Editing an antibody Fv against ATP synthase subunit delta

The target is ATP synthase subunit delta from Bacteroidota, possibly a single domain of it: MNNGKISTRYARALLYSAKEKHSEDKVYIDICLLNKAFSDFPELKHAISSPTITDEDKMKLLTTAVGKDANAETLLFIKFIIQKKREDYMPFIGLMYERLYHEEKRIVLSTVTTAVEIPKETASAITSYISKLRNATVELRTKTDSSIIGGFILDIEDNRMDASIKGQLSKLYKYAGH

The starting binder is an Fv with heavy (HC) and light (LC) chains: VH: QVQLKESGPGLVAPSQSLSITCTVSGFSLTDYGINWVRQPPGKGLEWLGMIARGGMTAYNSALKSRLSISKDNSKSQVFLKMNSLHTDDTARYYCAREDGADFSYWGQGTTLTVSS VL: DIQMTQSPASLSASVGETVTITCRASGNLFELLAWYQQKQGKSPQLLVYYAESLADGVPSRFSGSGSGTQYSLKINSLQPEDFGSYYCQHEGFESITFGGGTKLEIK

This is the structural model for those sequences.
């Protein structure tokens, strides 16, 4: 039994339970905040797996990561995971819930990476374009990375379009025989 | 060696209160949660509640108003208390260690008879 | 709350036979299901967890399977020590539920 299979089972159970209570959208917001916290603070996953940190403190850490507006169903699930000593699965459970939620709601996740923050109107135009291209509801995430120099990188689910200046310079370097 | 042993009063009158003690050895109550399960004569298993390694509790919703679970980590003891006993509470009472997945280690159980 | 129905409630079989016990749930368990064996007068013992994983020390003649609302425990080539009662168990977020049990008797 691999850890991904186990984590997916818990994520499916959470989505099912949340849908029965009509809270799956609110749980999704909470889980996205939790996923961001794990990504932004790698030490968080180490802390929640530590045998020297109390269950109460683990609950406080994860509640803080989700924020003060956390839905009751999310808090119930976090408590369950801690009580069952399943903290190690929590990061992947969060990622799987996000994926399952998108599949359930027919949402295409897309990320646009630019060197500088894009205006709201430009983000809306990109969202509309992808929505029309994929005939789907689109969740567009924006990301700023000055190391790409200019242009953009567009990720639509598993597909990447790299139209950055960094990417174009990298291609030129390869064609010059390096 | 992991062991759990239940001890209790054996016979109790209706409307009285029950206290059963689970004494554990071979592991620390700071590392593992303990669950309580009962089995009426000739019938199946019924989960009563649990206490996590950190002290958080959860209870069977049908019995929640009558149950209390507590522990003393230094004495390696977990306590099940049940108020307002009925003859329907006659059963064998087990404590079991939660071991990641489910209940890997069980005590021998102790029989409670609720009778006038 | 999830309700679980085991079938059959009682089963007679001979040593060497293969038997299958089923557990049906009122809702999807997402393979968060365990099987326990209880011999007469003894405590339950874990056989299978996560629907299909054998607990340490459990003979390979035991196997668990299933998904969704329907799960099975299969016992190949029954041995004398396999007679007793079998229970499925689901671990929900708020409570734990056991099936009603299946009594496996020698024929």
């Amino acid at each position: 039994m691999n850890n991904g299979k186990i984590s997916t089972r818990y994520a499916r159970a959470l989505l099912y339970s949340a849908k029965e209570k009509h809270s799956e959208d609110k749980v999704y917001i909470d889980i996205c905040l939790l996923n961001k916290a794990f990504s932004d603070f790698p030490e968080l996953k180490h802390a929640i797996s530590s045998p020297t940190i109390t269950d109460e403190d683990k609950m406080k850490l994860l509640t803080t990561a989700v924020g003060k507006d956390a839905n009751a169903e999310t808090l119930l699930f976090i408590k369950f995971i801690i009580q069952k000593k399943r903290e190690d699965y929590m990061p992947f459970i969060g990622l799987m819930y996000e994926r399952l939620y998108h599949e359930e709601k027919r949402i295409v996740l897309s990320t646009v990476t630019t060197a500088v923050e894009i205006p709201k109107e430009t983000a809306s135009a990109i969202t509309s374009y992808i929505s029309k291209l994929r005939n789907a509801t689109v969740e567009l995430r924006t990301k700023t990375d000055s190391s790409i120099i200019g242009g953009f990188i567009l990720d639509i689910e598993d597909n990447r379009m790299d139209a950055s200046i960094k990417g174009q310079l990298s291609k030129l370097y390869k064609y010059a025989g390096h | 060696q992991v062991q759990l042993k239940e001890s209790g009063p054996g016979l109790v009158a209706p409307s009285q209160s029950l206290s059963i003690t689970c004494t554990v050895s071979g592991f620390s109550l700071t590392d593992y949660g303990i669950n309580w399960v009962r089995q009426p004569p000739g019938k199946g298993l019924e989960w009563l509640g649990m206490i996590a390694r950190g002290g958080m509790t959860a209870y069977n919703s049908a019995l929640k108003s009558r149950l209390s679970i507590s522990k003393d980590n230094s004495k390696s003891q977990v306590f099940l208390k049940m108020n307002s006993l009925h003859t329907d509470d006659t059963a064998r009472y087990y404590c079991a260690r939660e071991d990641g997945a489910d209940f890997s280690y069980w005590g021998q159980g102790t029989t409670l008879t609720v009778s006038s | 709350d999830i309700q679980m129905t085991q079938s059959p409630a009682s089963l007679s079989a001979s040593v060497g036979e293969t038997v299958t016990i089923t557990c049906r749930a009122s809702g999807n368990l997402f393979e968060l299901l365990a099987w326990y064996q209880q011999k007469q007068g003894k405590s339950p013992q874990l056989l299978v967890y996560y629907a299909e994983s054998l607990a340490d020390g459990v003979p390979s003649r035991f196997s668990g399977s299933g998904s969704g609302t329907q799960y099975s425990l299969k016992i190949n080539s029954l041995q004398p020590e396999d007679f007793g009662s079998y229970y499925c168990q689901h671990e929900g977020f708020e409570s734990i539920t056991f099936g009603g049990g299946t009594k496996l008797e020698i024929k």

Numbering is sequential along each chain, and residues without HC or LC belong to the target. The site is mostly helical. The LC faces a hydrophobic patch around Ala13, Leu76, Phe77 and Phe80, together with Arg9 and Tyr10, while the HC lies along Asp55 and the stretch from Lys79 to Glu87. All structures and outcomes here are computed, with nothing measured in a laboratory. Each round edits the best design so far, called the template.

Round 1 introduces HC p.Ala58Ser, which is predicted to bind better than the starting design. HC Ala58, in CDR-H2, has no steady contact, whereas serine grazes Gln83. A hydroxyl may suit that neighbouring amide, but so faint a contact hardly explains the gain, especially as HC Met50 leaves Gln83 and LC Tyr50 stops packing on Arg86. The edit enters the template.

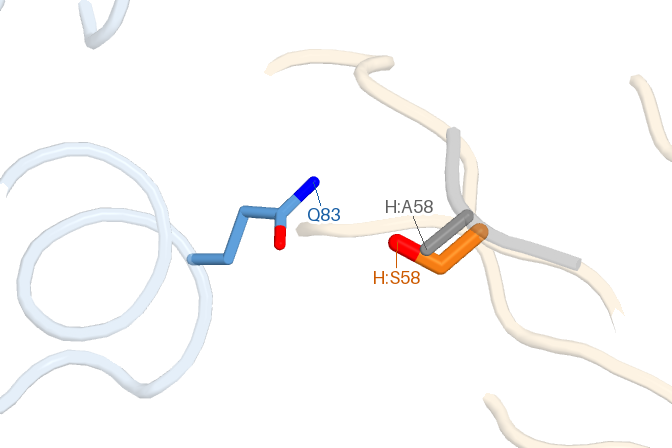
HC p.Ala58Ser near Gln83, with the old side chain gray, the new one orange and target residues blue. In every panel, a dashed line is a polar contact in that particular model; the discussion ignores those that don't recur across predictions.

If the template takes on LC p.Phe93Leu in round 2, its predicted engagement is impaired. The CDR-L3 phenylalanine spreads across Ala13, Leu14, Ser17, Leu76, Phe77 and Phe80, while leucine reaches only Phe77 and Phe80. The reduced coverage probably outweighs a new backbone hydrogen bond from HC Asp99 to Arg86. The edit is dropped.

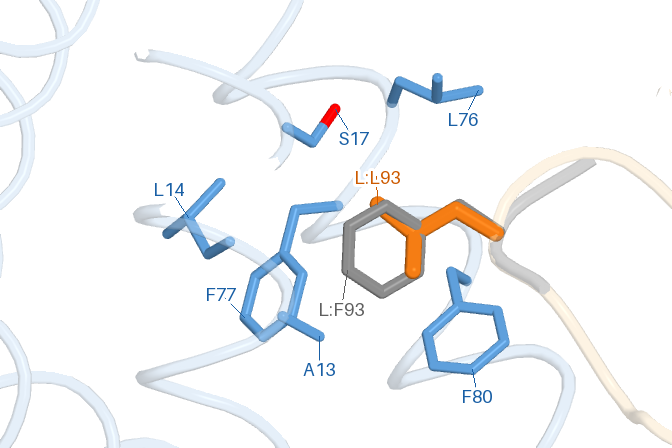
LC p.Phe93Leu with Ala13, Leu14, Ser17, Leu76, Phe77 and Phe80.

Round 3 pairs LC p.Leu32His with LC p.Glu91Tyr, and the predicted result is far poorer binding. In the template, LC Leu32 of CDR-L1 rests on Tyr10, and LC Glu91 of CDR-L3 forms a salt bridge with Lys84. The variant gives up an aliphatic side chain and a complementary charge, but it cannot be placed reliably, and the blame cannot be apportioned. Neither edit is kept.

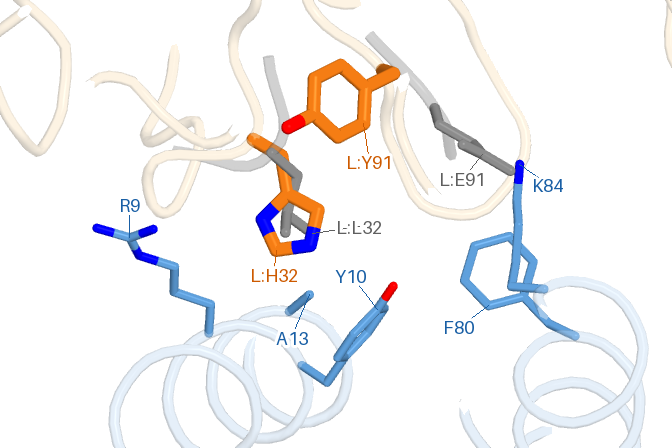
LC p.Leu32His and LC p.Glu91Tyr with Arg9, Tyr10, Ala13, Phe80 and Lys84.

Following LC p.Phe30Leu and LC p.Glu52Gly in round 4, computed binding is greatly reduced. The CDR-L1 phenylalanine lies against Arg12, Ala13 and Tyr16, and the CDR-L2 glutamate touches Met1 and pairs with Lys5 and Arg9. Losing either the ring or the charge could matter, but no dependable complex emerges to distinguish them. Both edits are discarded.

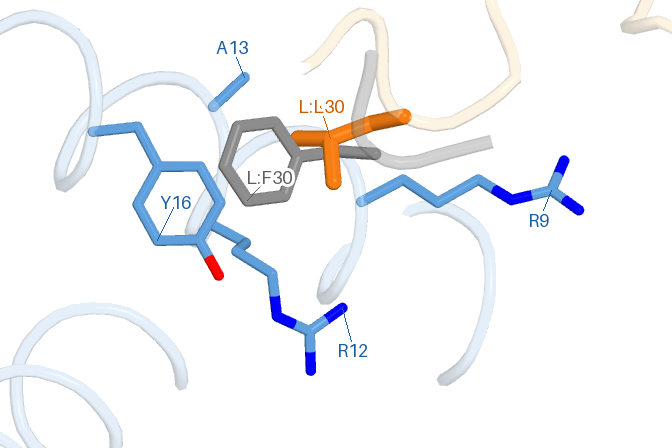
LC p.Phe30Leu with Arg9, Arg12, Ala13 and Tyr16.

Against the template, round 5's LC p.Leu32Tyr is predicted to bind far worse. Leucine packs on Tyr10, whereas the tyrosine variant finds no convincing placement. The space may be too tight for a rigid ring, which would also fit the histidine of round 3. Leucine stays.

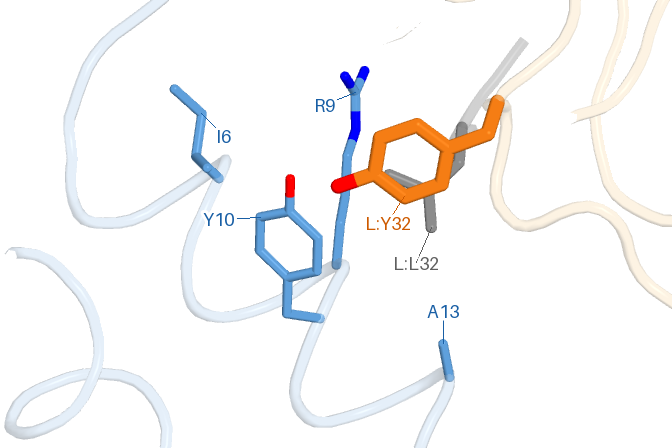
LC p.Leu32Tyr with Ile6, Arg9, Tyr10 and Ala13.

With LC p.Glu94Tyr in round 6, engagement is expected to be severely impaired. The CDR-L3 glutamate packs on Leu76, and tyrosine retains this and adds Lys21. Elsewhere, HC Met56 trades Gln83 for Asp55, and LC Glu31 gains a salt bridge with Arg9. These contacts do not account for so large a loss, and the edit is rejected.

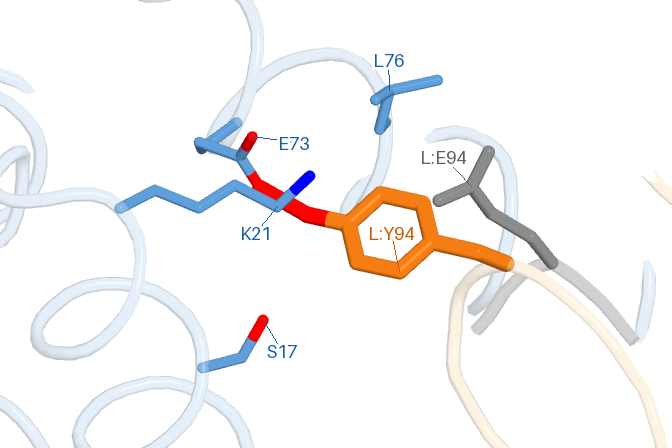
LC p.Glu94Tyr with Ser17, Lys21, Glu73 and Leu76.

For round 7, which combines LC p.Tyr50Asp and LC p.Phe93Lys, the prediction is much poorer binding. LC Tyr50, in CDR-L2, packs on Met1, Ile6 and Tyr10 and hydrogen-bonds to Tyr10, Arg86 and, through backbone, Arg9. LC Phe93 covers the hydrophobic patch. Burying a charge in place of either ring is probably costly, although the variant yields no trustworthy arrangement and the effects remain inseparable. The template is unchanged.

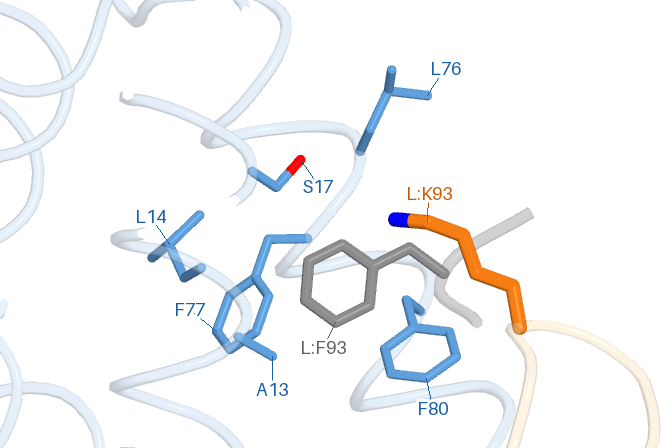
LC p.Phe93Lys with Ala13, Leu14, Ser17, Leu76, Phe77 and Phe80.

After HC p.Met50Asp in round 8, predicted binding falls sharply. This CDR-H2 methionine only brushes Lys84, and although aspartate might seem a natural partner for lysine, the variant cannot be positioned with confidence. Methionine may instead support the antibody's own packing, where a short, charged side chain would fit poorly. It is retained.

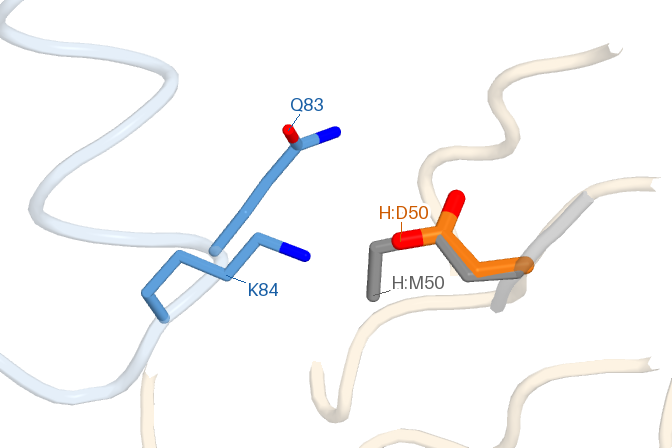
HC p.Met50Asp, laid onto the template's pose, with Gln83 and Lys84.

Relative to the template, LC p.Glu91Asp in round 9 is predicted to bind worse. Both acids pack on Lys84 and form a salt bridge with it, so the contacts offer no explanation. Aspartate is shorter by a methylene and may meet the lysine at a less favorable geometry. Glutamate stays.

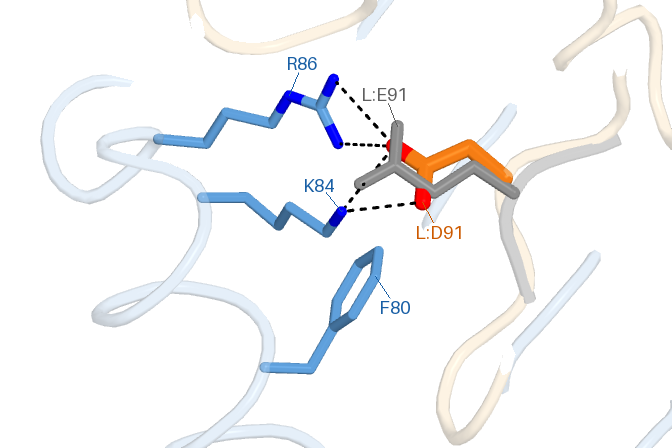
LC p.Glu91Asp with Phe80, Lys84 and Arg86.

If the template takes on HC p.Met56His in round 10, its engagement is expected to suffer greatly. The CDR-H2 methionine lies along Lys79 and Gln83, while the histidine variant has no reliable binding mode. A flexible, nonpolar chain can plausibly follow these long side chains better than a rigid, polar ring. The edit is set aside.

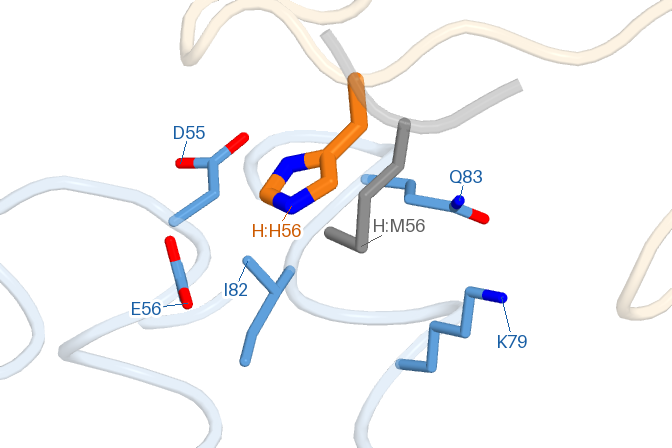
HC p.Met56His with Asp55, Glu56, Lys79, Ile82 and Gln83.

Round 11 joins HC p.Ala52Gly to LC p.Glu94His, and the predicted result is improved binding. HC Ala52, in CDR-H2, packs on Gln83, which glycine only skims, and HC Met56 gains a backbone hydrogen bond to that residue. LC His94 keeps the glutamate's contact with Leu76 and adds hydrogen bonds to Ser17 and Glu73, although LC Phe93 loses Ala13. Glycine may let its loop settle closer, and histidine may suit polar partners that neither glutamate nor tyrosine engages. Neither edit can be credited alone, and both enter the template.

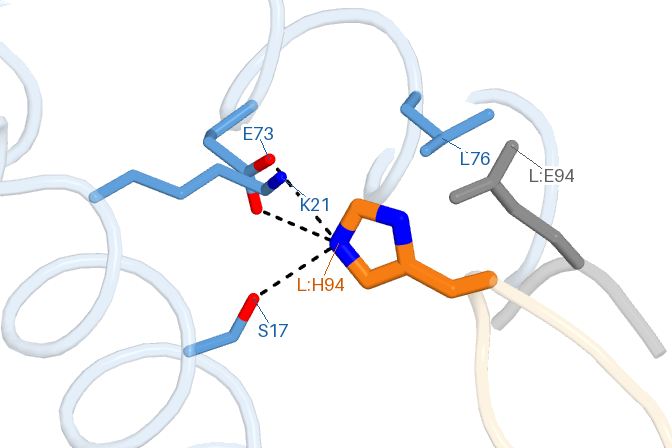
LC p.Glu94His with Ser17, Lys21, Glu73 and Leu76.

Following HC p.Gly54Ser and LC p.Phe93Leu in round 12, computed binding is much reduced. In CDR-H2, the glycine's backbone hydrogen bond to Asp55 gives way to simple packing, and HC Met56 and HC Ser58 lose their hydrogen bonds to Gln83. Leucine again reaches only Phe77 and Phe80. The loss exceeds that of round 2, suggesting that serine disturbs the loop, though the templates differ. Both edits are dropped.

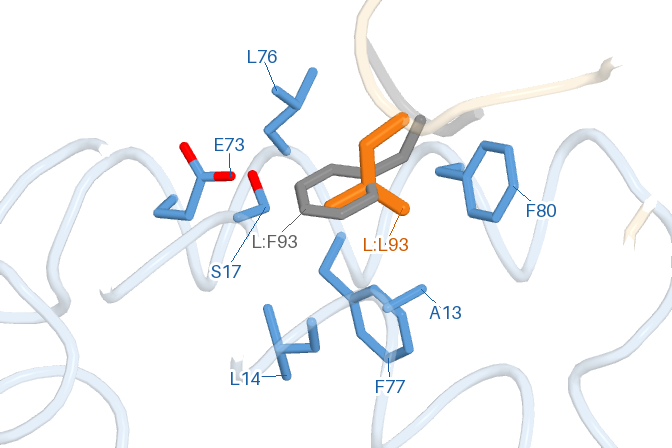
LC p.Phe93Leu with Ala13, Leu14, Ser17, Glu73, Leu76, Phe77 and Phe80.

Compared with the template, round 13's LC p.Phe93Ile is predicted to bind about equally well. Isoleucine gives up Leu14 and Ser17 but holds Leu76, Phe77 and Phe80 and gains Ala13, while LC Glu31 and LC Tyr50 lose backbone hydrogen bonds to Arg9. Since isoleucine covers more of the patch than its isomer leucine, shape seems to matter more than aromaticity. With no clear gain, phenylalanine stays.

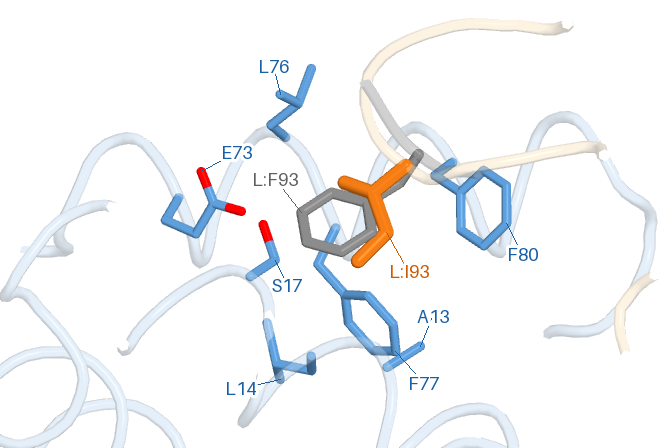
LC p.Phe93Ile with Ala13, Leu14, Ser17, Glu73, Leu76, Phe77 and Phe80.

With HC p.Gly55Ser in round 14, predicted engagement is enhanced. This CDR-H2 glycine has no steady partner, whereas serine hydrogen-bonds to Glu56 through both side chain and backbone. HC Met56 now also packs on Glu56 and forms a backbone bond to it, and HC Arg53 gains a backbone bond to Asp55. A small hydroxyl donor suits a carboxylate and appears to anchor the loop on this acidic edge. The edit is carried forward.

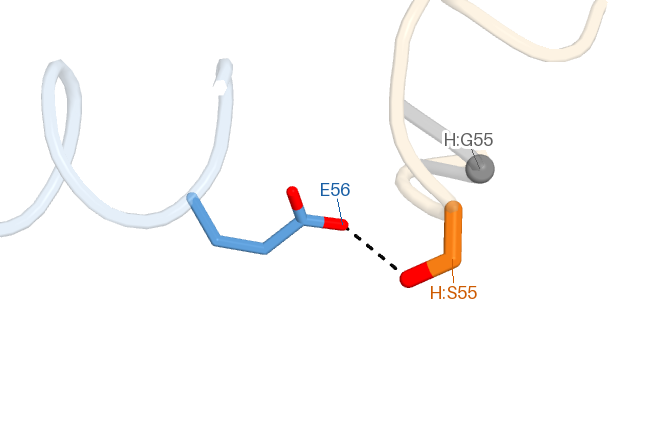
HC p.Gly55Ser with Glu56.

For HC p.Glu98Gln in round 15, the prediction is essentially unaffected binding. The CDR-H3 glutamate packs on Lys84 and forms a salt bridge, which glutamine replaces with a hydrogen bond. The charge seems dispensable here, perhaps because LC Glu91 also pairs with Lys84. The template keeps glutamate.

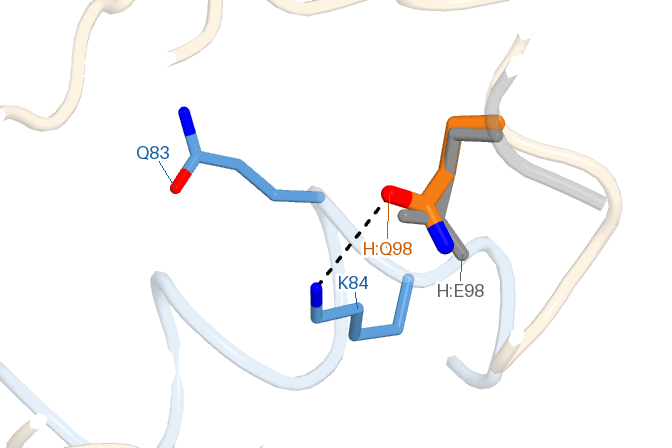
HC p.Glu98Gln with Gln83 and Lys84.

The best design is that of round 14, carrying HC p.Ala52Gly, HC p.Gly55Ser, HC p.Ala58Ser and LC p.Glu94His. Its interface is confidently modelled, and it is predicted to bind far better than the start: VH: QVQLKESGPGLVAPSQSLSITCTVSGFSLTDYGINWVRQPPGKGLEWLGMIGRGSMTSYNSALKSRLSISKDNSKSQVFLKMNSLHTDDTARYYCAREDGADFSYWGQGTTLTVSS VL: DIQMTQSPASLSASVGETVTITCRASGNLFELLAWYQQKQGKSPQLLVYYAESLADGVPSRFSGSGSGTQYSLKINSLQPEDFGSYYCQHEGFHSITFGGGTKLEIK

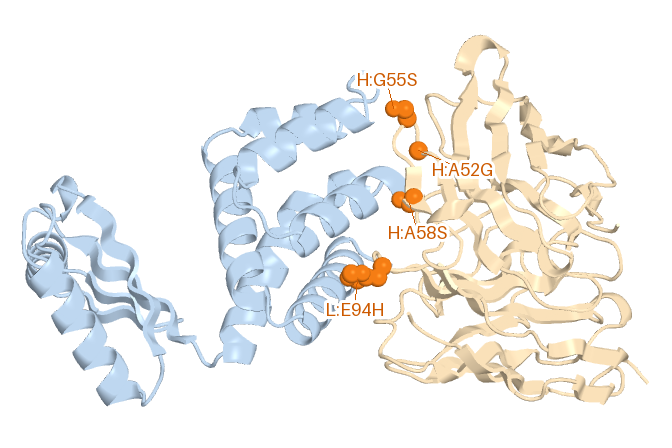
The final complex, with the target pale blue, the binder pale orange and side chains that differ from the start as orange spheres.

The predictions favor a binder that preserves its hydrophobic contacts and adds hydrogen bonds around them. The patch at Leu76, Phe77 and Phe80 prefers phenylalanine or isoleucine at LC 93, Tyr10 prefers leucine at LC 32, and Lys84 prefers glutamate at LC 91 while accepting glutamine at HC 98. LC Phe30, LC Tyr50 and LC Glu52 are best retained along the N-terminal helix, although they are tested only in paired edits. In CDR-H2, the favored arrangement has serines at HC 55 and 58 facing Glu56 and Gln83, methionines at HC 50 and 56, and probably glycine at HC 54. Histidine at LC 94, reaching Ser17 and Glu73, is favored together with glycine at HC 52. The predictions argue against tyrosine at LC 32 or 94, leucine at LC 93, aspartate at HC 50 or LC 91, and histidine at HC 56.